Target, a BolA-like protein: MNVVTPAQLEAKIRQEIGAALVEAVELSDGCGSKFSLVVVHEGFEGQSLLERQRRVNDCLKEEMKQIHALQMKTWTPLQYKQKTQKKMPSSDTSELSREQ

Starting antibody Fv (each chain numbered sequentially, with H: marking heavy, L: light, and target residues unprefixed): VH: QVQLVQSGAEVKKPGSSVKVSCKASGYTFTSYRIHWVRQAPGQGLEWIGVIDPQEDLTAYNQKFKGRATITADKSTSTAYMELSSLRSEDTAVYYCARKVPNKKNPSVILGVWGQGTLVTVSS VL: QIQLTQSPSSLSASVGDRVTITCSASSSISYLYWYQQKPGKAPKAWIYKTSNLESGVPSRFSGSGSGTDYTLTISSLQPEDFATYYCQQRSDVYYTFGGGTKVEIK

Structure prediction before any mutation:
Amino acid sequence: MNVVTPAQLEAKIRQEIGAALVEAVELSDGCGSKFSLVVVHEGFEGQSLLERQRRVNDCLKEEMKQIHALQMKTWTPLQYKQKTQKKMPSSDTSELSREQ
Amino acid sequence: QVQLVQSGAEVKKPGSSVKVSCKASGYTFTSYRIHWVRQAPGQGLEWIGVIDPQEDLTAYNQKFKGRATITADKSTSTAYMELSSLRSEDTAVYYCARKVPNKKNPSVILGVWGQGTLVTVSS
Amino acid sequence: QIQLTQSPSSLSASVGDRVTITCSASSSISYLYWYQQKPGKAPKAWIYKTSNLESGVPSRFSGSGSGTDYTLTISSLQPEDFATYYCQQRSDVYYTFGGGTKVEIK
């Protein structure tokens, strides 16, 4: 029985959506049932909140079978910058990111 | 059908302010950012800043911080750029612009442009 | 923060010539964008993400590059290619344009 981890969520979203930044935090003390997720992607511009959330949920379809609760923020880079006061990663790296 | 239509040409004195409007049509105004770019006569393109009309979030080229104010009115689908303390070097065509619709690989390229607004600052 | 330097600033070439325009960034970037602008008109999106042609752009145009050095090439210059070409990048949320390259048909 494999427990879903923040790293697994981050890796899958980066690979399938091509997001510039993905941050996942487990809220369930290692049980893998509750997560908070921030996904930052230029491709969210032009999409409603519902469309953005559906896109992430579709990406995580298998993981959602085990997750009881998922809170998500689906932001454009401008939203991320102004809501967190942090810089985006250098240049537009959504497809060519070097996430080691 | 997506259009950005700007206000008409203006002549201003040094030290005054100008406010250029950009009315959007043919799409959901709050779904896309509006960028402002200027071009002095015979010169290149210069990015001024951007607004997210959904949340009134802005970012500016540091060169224009303190002088440029970008706003949006959702009820009229109109963005505005105001430039204060005008100088002769502010004489330029001012453009509003929006990115192209997303494709398989989204990009940041500006594909929808207003017709431009000539602002002349007479010495 | 990131500066783009285009060269040459202008050039004259004959119909049929191969034309190459360069854009150099002050530090490494992932993608470069190109615009075509004709006198009295707004810029047109031309090449996105370094090498992808926008819809309607003739196949004689190409883009390439990586890191700090990027090029736009016209394999066989045509009269309608008379224009100024601008490169652009986005770092963080900030857009930067190059100074432009004016292409004149001689």

All structures and effects on binding are computed predictions, and none comes from experiment.

## Round 1: H:S107->R

Here H:S107->R is examined, and predicted binding to the target is diminished by it. In the parent sequence, meaning the best design so far, this CDR-H3 serine only grazes E42. An arginine might be expected to pair with that glutamate, yet the variant has no reliably modelled binding mode. The long side chain may simply not fit, and the serine stays.

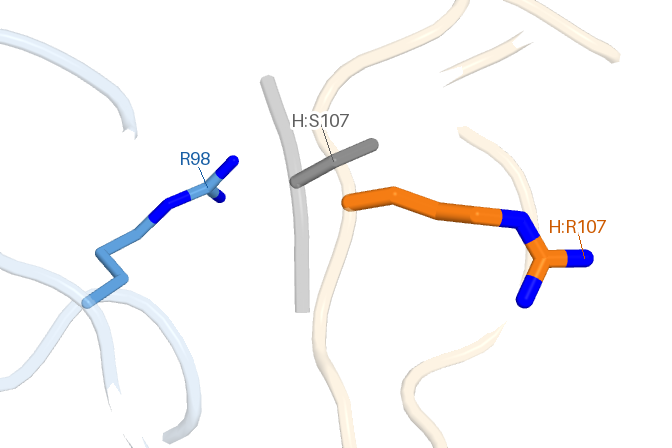
H:S107->R is shown near target R98, with the old side chain in gray, the new one in orange and the target in blue. In every panel, a dashed line is a polar contact in that particular model; only those that persist from model to model count as bonds in the text.

## Round 2: H:Y32->N

H:Y32->N is evaluated for its effect on binding, and the prediction is unfavorable. The CDR-H1 tyrosine lies against E45 and G46 in a target loop, whereas with asparagine the Fv cannot be placed with confidence. A broad ring can cover the exposed backbone around a glycine, which a small amide probably does less well. The parent sequence is unchanged.

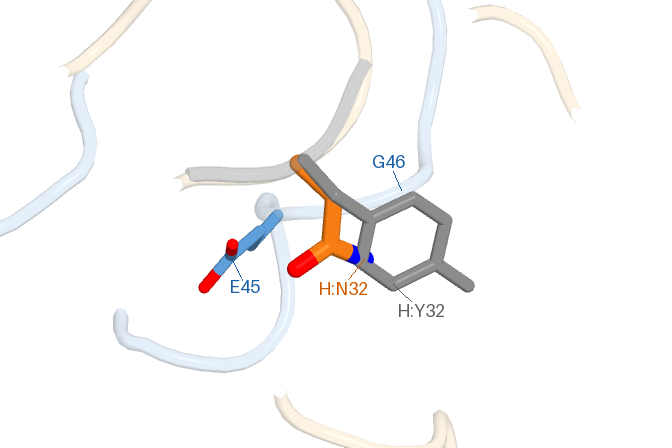
H:Y32->N is overlaid on the parent's pose, beside target E45 and G46.

## Round 3: H:K99->Y

H:K99->Y, when compared with the parent sequence, produces looser predicted binding. This CDR-H3 lysine rests against E45, putting a flexible, positive side chain beside an acidic part of the target. Tyrosine is neutral and rigid, and it yields no well-defined complex. Lost charge, added bulk or both could be responsible, and the lysine is kept.

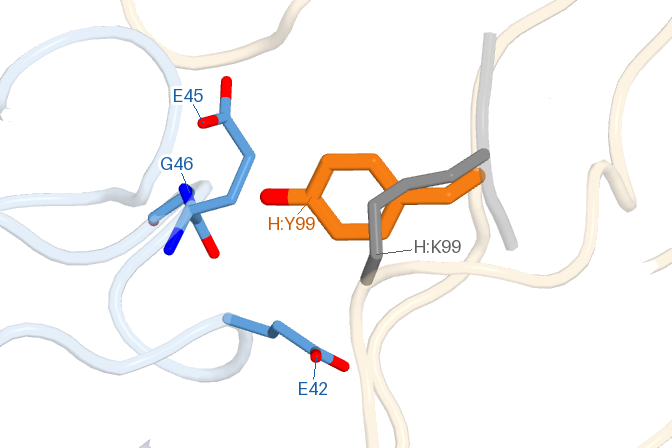
H:K99->Y is shown with target E42, E45 and G46.

## Round 4: H:V108->K

Carrying H:V108->K, the Fv is expected to be a weaker binder than the parent sequence. The CDR-H3 valine sits against E42, and its replacement leaves the binding geometry uncertain. A nearby acid does not guarantee a salt bridge, because the charged tip must also have room to reach it. A compact side chain seems to suit this spot better, and valine remains.

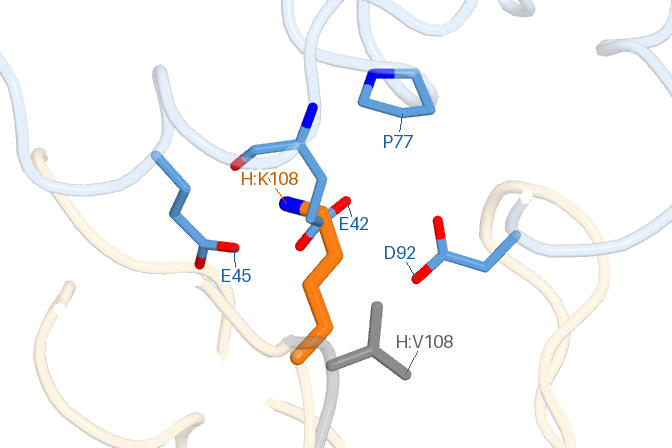
H:V108->K is superimposed on the parent's pose, with target E42, E45, P77 and D92.

## Round 5: L:S91->G

The binder bearing L:S91->G is predicted to engage the target less tightly than the parent sequence does. This CDR-L3 serine makes no lasting contact with the target, and the glycine variant has no dependable pose, so contacts do not explain the loss. Glycine may loosen the loop that presents L:D92, L:V93 and L:Y94 to K81. The mutation is dropped.

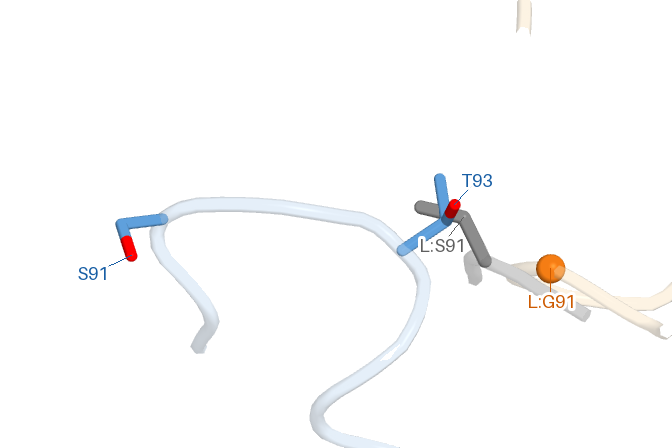
L:S91->G is shown near the target's own S91 and T93.

## Round 6: H:S31->P

If H:S31->P is applied to the binder, predicted binding goes up. The CDR-H1 serine lies against G46 and forms a hydrogen bond with it, backbone to backbone, and proline preserves both interactions. Elsewhere, H:D52 loses its hydrogen bond to Q79, and L:Y31 loses its contact with target L96.

The contacts therefore do not account for the gain. One plausible reading is that proline, whose ring restricts backbone rotation, holds CDR-H1 in a shape ready to meet G46. This variant becomes the parent sequence.

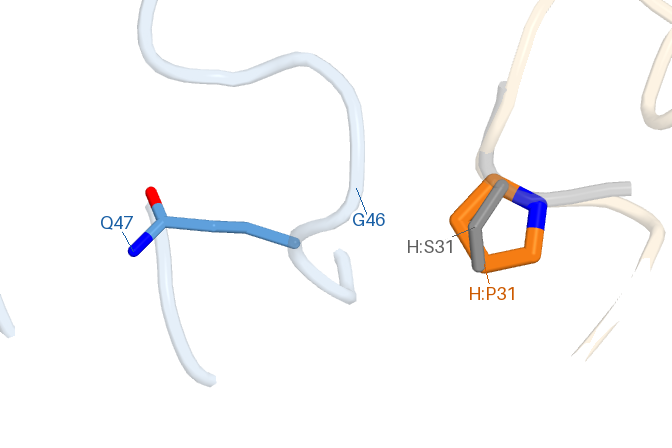
H:S31->P is shown beside target G46 and Q47.

## Round 7: H:K99->S

Here H:K99->S is examined, and modelled binding is diminished by it. In the current parent, the lysine forms salt bridges with E42 and E45, donates a hydrogen bond to the E42 backbone and rests against E45. Serine offers only a hydrogen bond to E45, while H:P106 gains contact with E42.

A large and a small neutral replacement have now both fared worse, which suggests that lysine's charge and reach matter here. It is retained.

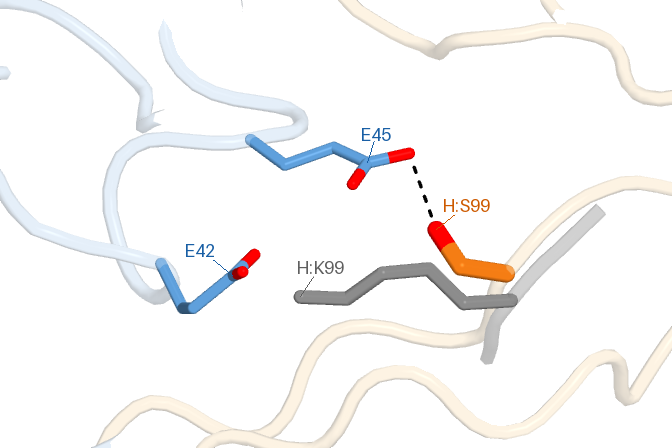
H:K99->S is shown with target E42 and E45.

## Round 8: H:L57->Y

H:L57->Y is evaluated for its effect on binding, and the prediction is strongly unfavorable. The CDR-H2 leucine lies across Q79 and Q82, about a turn apart on a target helix. With tyrosine, no convincing arrangement of the complex emerges. The longer, flat side chain probably cannot settle against the helix as branched leucine does, and leucine stays.

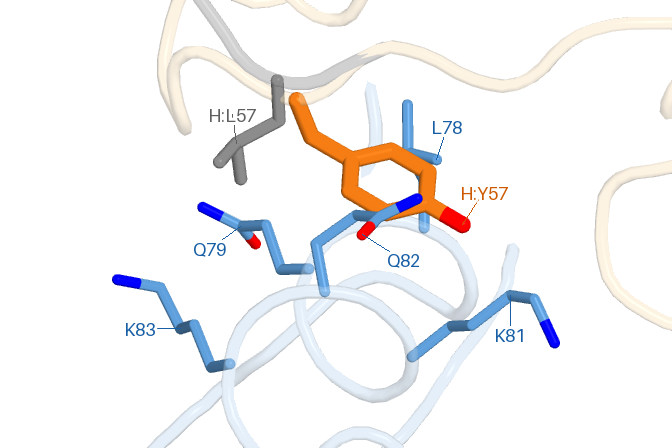
H:L57->Y is overlaid on the parent's pose, with target L78, Q79, K81, Q82 and K83.

## Round 9: H:V50->L

H:V50->L, when compared with the parent sequence, produces much looser predicted binding. This CDR-H2 valine makes a hydrophobic contact with target L78, and the leucine variant cannot be positioned reliably. The mutation preserves nonpolar character and adds just one carbon, so the likely problem is size or shape. Even a conservative change can be costly in a close fit, and this one is not carried forward.

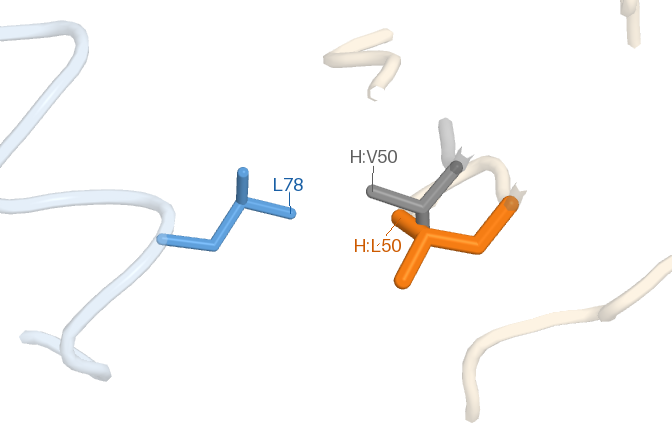
H:V50->L is shown next to target L78.

## Round 10: L:D92->L

Carrying L:D92->L, the Fv is expected to be a far weaker binder than the parent sequence. The CDR-L3 aspartate lies against K81 and K87, forms a salt bridge with K81 and makes a hydrogen bond to the M88 backbone. Leucine has a similar branched outline but can supply neither polar interaction, which may be why its binding mode is unresolved. The aspartate is kept.

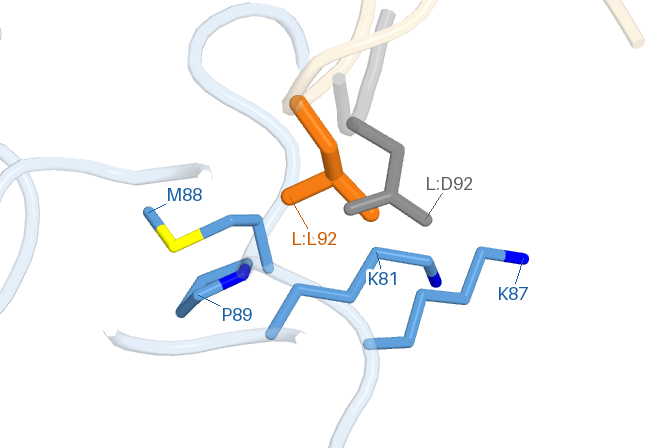
L:D92->L is superimposed on the parent's pose, with target K81, K87, M88 and P89.

## Round 11: L:D92->W

The binder bearing L:D92->W is predicted to engage the target much less tightly than the parent sequence does. An indole ring can interact favorably with lysines, but no trustworthy complex appears in place of the aspartate's links to K81, K87 and M88. Together with the leucine result, this points to a need for a small, negative hydrogen-bond acceptor. The parent sequence stands.

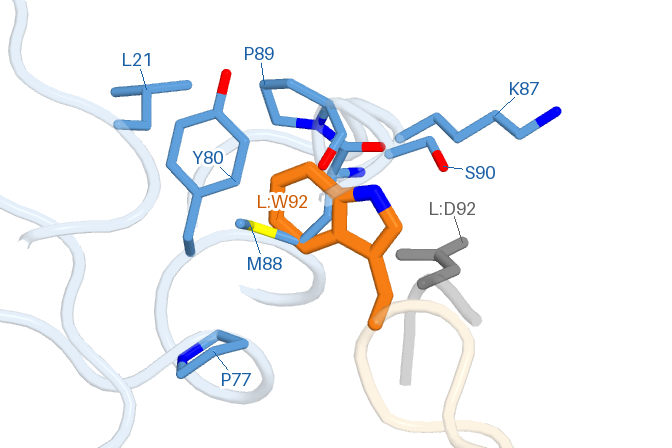
L:D92->W is overlaid on the parent's pose, with target residues including P77, Y80, K87 and M88.

## Round 12: H:R33->Y

If H:R33->Y is applied to the binder, computed binding goes up. The CDR-H1 arginine forms salt bridges with E42 and E45, has a backbone hydrogen bond to E45, and lies against E45 and L78. Tyrosine gives up the salt bridges but keeps the rest, adding both packing and a hydrogen bond at T76. H:D52 also regains its hydrogen bond to Q79, while H:Y32 loses contact with E45.

The arginine's charge may be dispensable because H:K99 and L:R90 already serve these glutamates. The tyrosine joins H:P31 in the parent sequence.

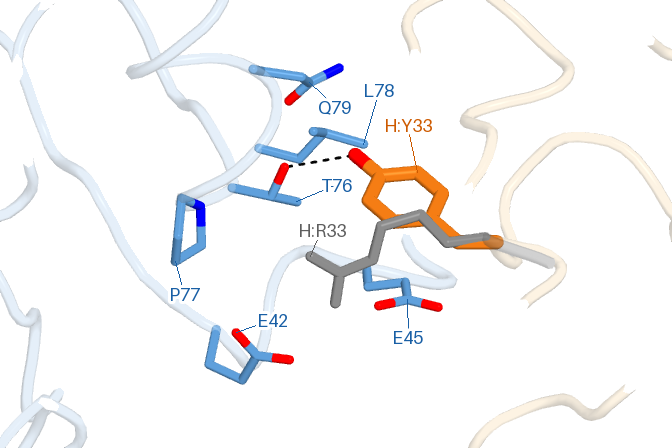
H:R33->Y is shown among target E42, E45, T76, P77, L78 and Q79.

## Round 13: L:R90->S

Here L:R90->S is examined, and predicted binding is essentially unaffected by it. The CDR-L3 arginine forms a salt bridge with E42, whereas serine has no persistent partner on the target. H:L57 and L:V93 gain contact with L78, while H:D52 loses its hydrogen bond to Q79 and L:D92 loses its packing against K81. These changes may roughly cancel, and the parent keeps its arginine.

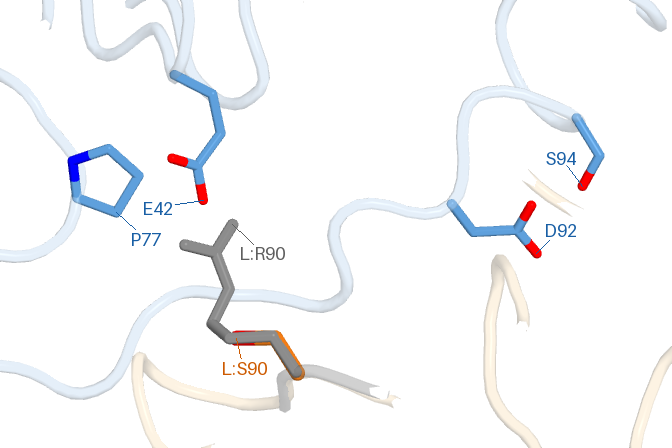
L:R90->S is shown with target E42, P77, D92 and S94.

## Round 14: H:P106->Y

H:P106->Y is evaluated for its effect on binding, and the prediction is neutral. The CDR-H3 proline touches G43, while tyrosine reaches both G43 and target H41, and the Fv shifts on the target. The rearrangement may offset whatever the added contact provides. Proline remains in the parent sequence.

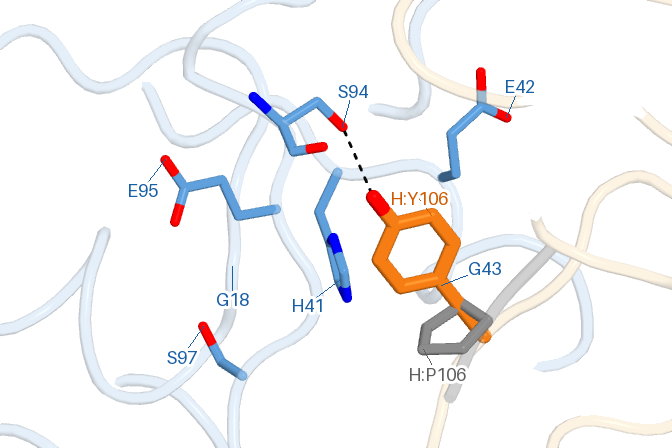
H:P106->Y is shown with target residues including H41, E42 and G43.

## Round 15: L:V93->K

L:V93->K, when compared with the parent sequence, produces much looser predicted binding. The CDR-L3 valine rests against K81, whose long hydrocarbon stem can suit a small nonpolar neighbor. The lysine variant has no credible modelled pose. Extra length and a positive charge beside K81 probably bring crowding or repulsion, and the valine is retained.

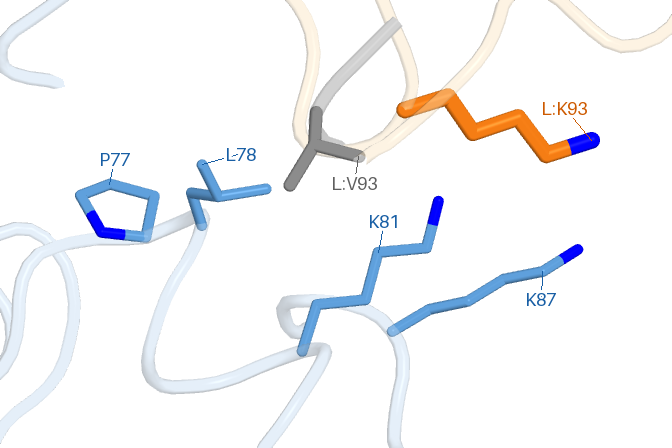
L:V93->K is shown with target P77, L78, K81 and K87.

## Round 16: H:K104->Y

Carrying H:K104->Y, the Fv is expected to bind about as well as the parent sequence. Neither residue makes sustained contact with the target from this CDR-H3 position, which probably explains the tolerance. The same substitution is unfavorable at H:K99, so location within a loop matters as well as chemistry. The parent sequence is unchanged.

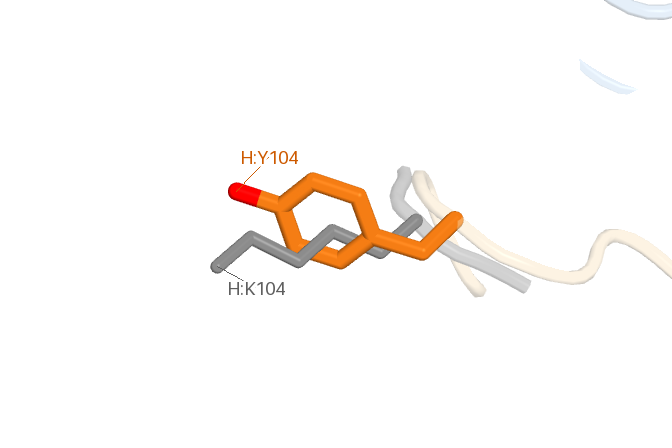
H:K104->Y is shown with no target residue near enough to be drawn.

## Round 17: H:Y33->D

The binder bearing H:Y33->D is predicted to engage the target more tightly than the parent sequence does. Aspartate keeps the backbone hydrogen bond and packing at E45, but loses the tyrosine's contacts with T76 and L78. It also puts a negative charge close to E45, which would ordinarily be a penalty. Elsewhere, H:P106 gains contact with E42.

These contacts do not readily explain the improvement. Arginine, tyrosine and aspartate all share the backbone hydrogen bond, and the predictions improve as the side chain shortens. A shorter residue may let the neighboring loops settle better, though this is only an inference. The aspartate is carried forward.

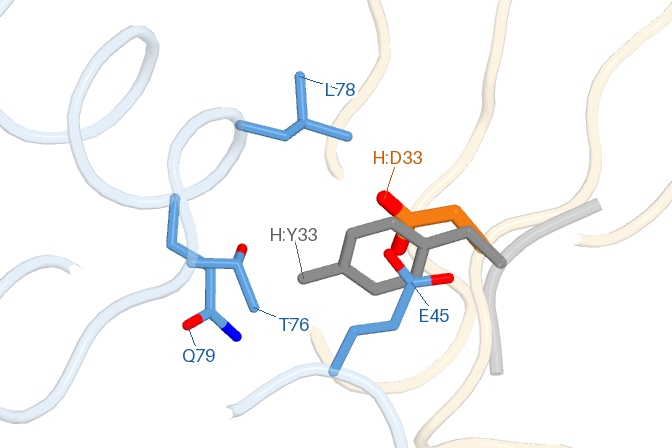
H:Y33->D is shown with target E45, T76, L78 and Q79.

## The resulting design

The best design overall carries H:S31->P and H:R33->D, the latter reached by way of tyrosine. It is predicted to bind far better than the starting Fv, and its interface is modelled with confidence.

Its sequence: VH: QVQLVQSGAEVKKPGSSVKVSCKASGYTFTPYDIHWVRQAPGQGLEWIGVIDPQEDLTAYNQKFKGRATITADKSTSTAYMELSSLRSEDTAVYYCARKVPNKKNPSVILGVWGQGTLVTVSS VL: QIQLTQSPSSLSASVGDRVTITCSASSSISYLYWYQQKPGKAPKAWIYKTSNLESGVPSRFSGSGSGTDYTLTISSLQPEDFATYYCQQRSDVYYTFGGGTKVEIK

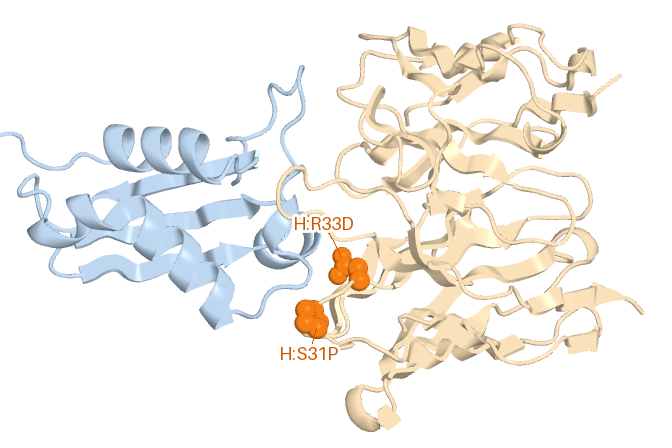
The whole final complex is shown with the target in pale blue, the binder in pale orange and the side chains that differ from the start as orange spheres.

## What this target wants from a binder

Along the acidic stretch from E42 to G46, the predictions favor a long, positive side chain at H:K99 that reaches both glutamates. Around it they favor a rigid H:P31 and an aromatic H:Y32 against G46, and a compact H:V108 against E42. At H:33, the backbone hydrogen bond to E45 is the constant feature, and short aspartate ranks best of the residues tried. The salt bridge from L:R90 appears replaceable, and H:K104 and H:P106 each accept tyrosine without benefit.

Along the helix from P77 to K83 and the loop beyond, the predictions favor closely fitted aliphatic side chains, with H:V50 on L78, H:L57 on Q79 and Q82, and L:V93 on K81. They also favor a small acid at L:D92, paired with K81 and the M88 backbone. H:D52, H:E55 and H:T58 add polar contacts to the helix and L:Y94 adds packing, although no mutation tests their contribution.

The largest predicted losses come from enlarging H:V50 or H:L57, making L:D92 hydrophobic, or placing lysine at L:V93. The predictions also argue against neutralizing H:K99, putting asparagine at H:Y32 or glycine at L:S91, and adding long basic side chains at H:S107 or H:V108 merely because a glutamate lies nearby.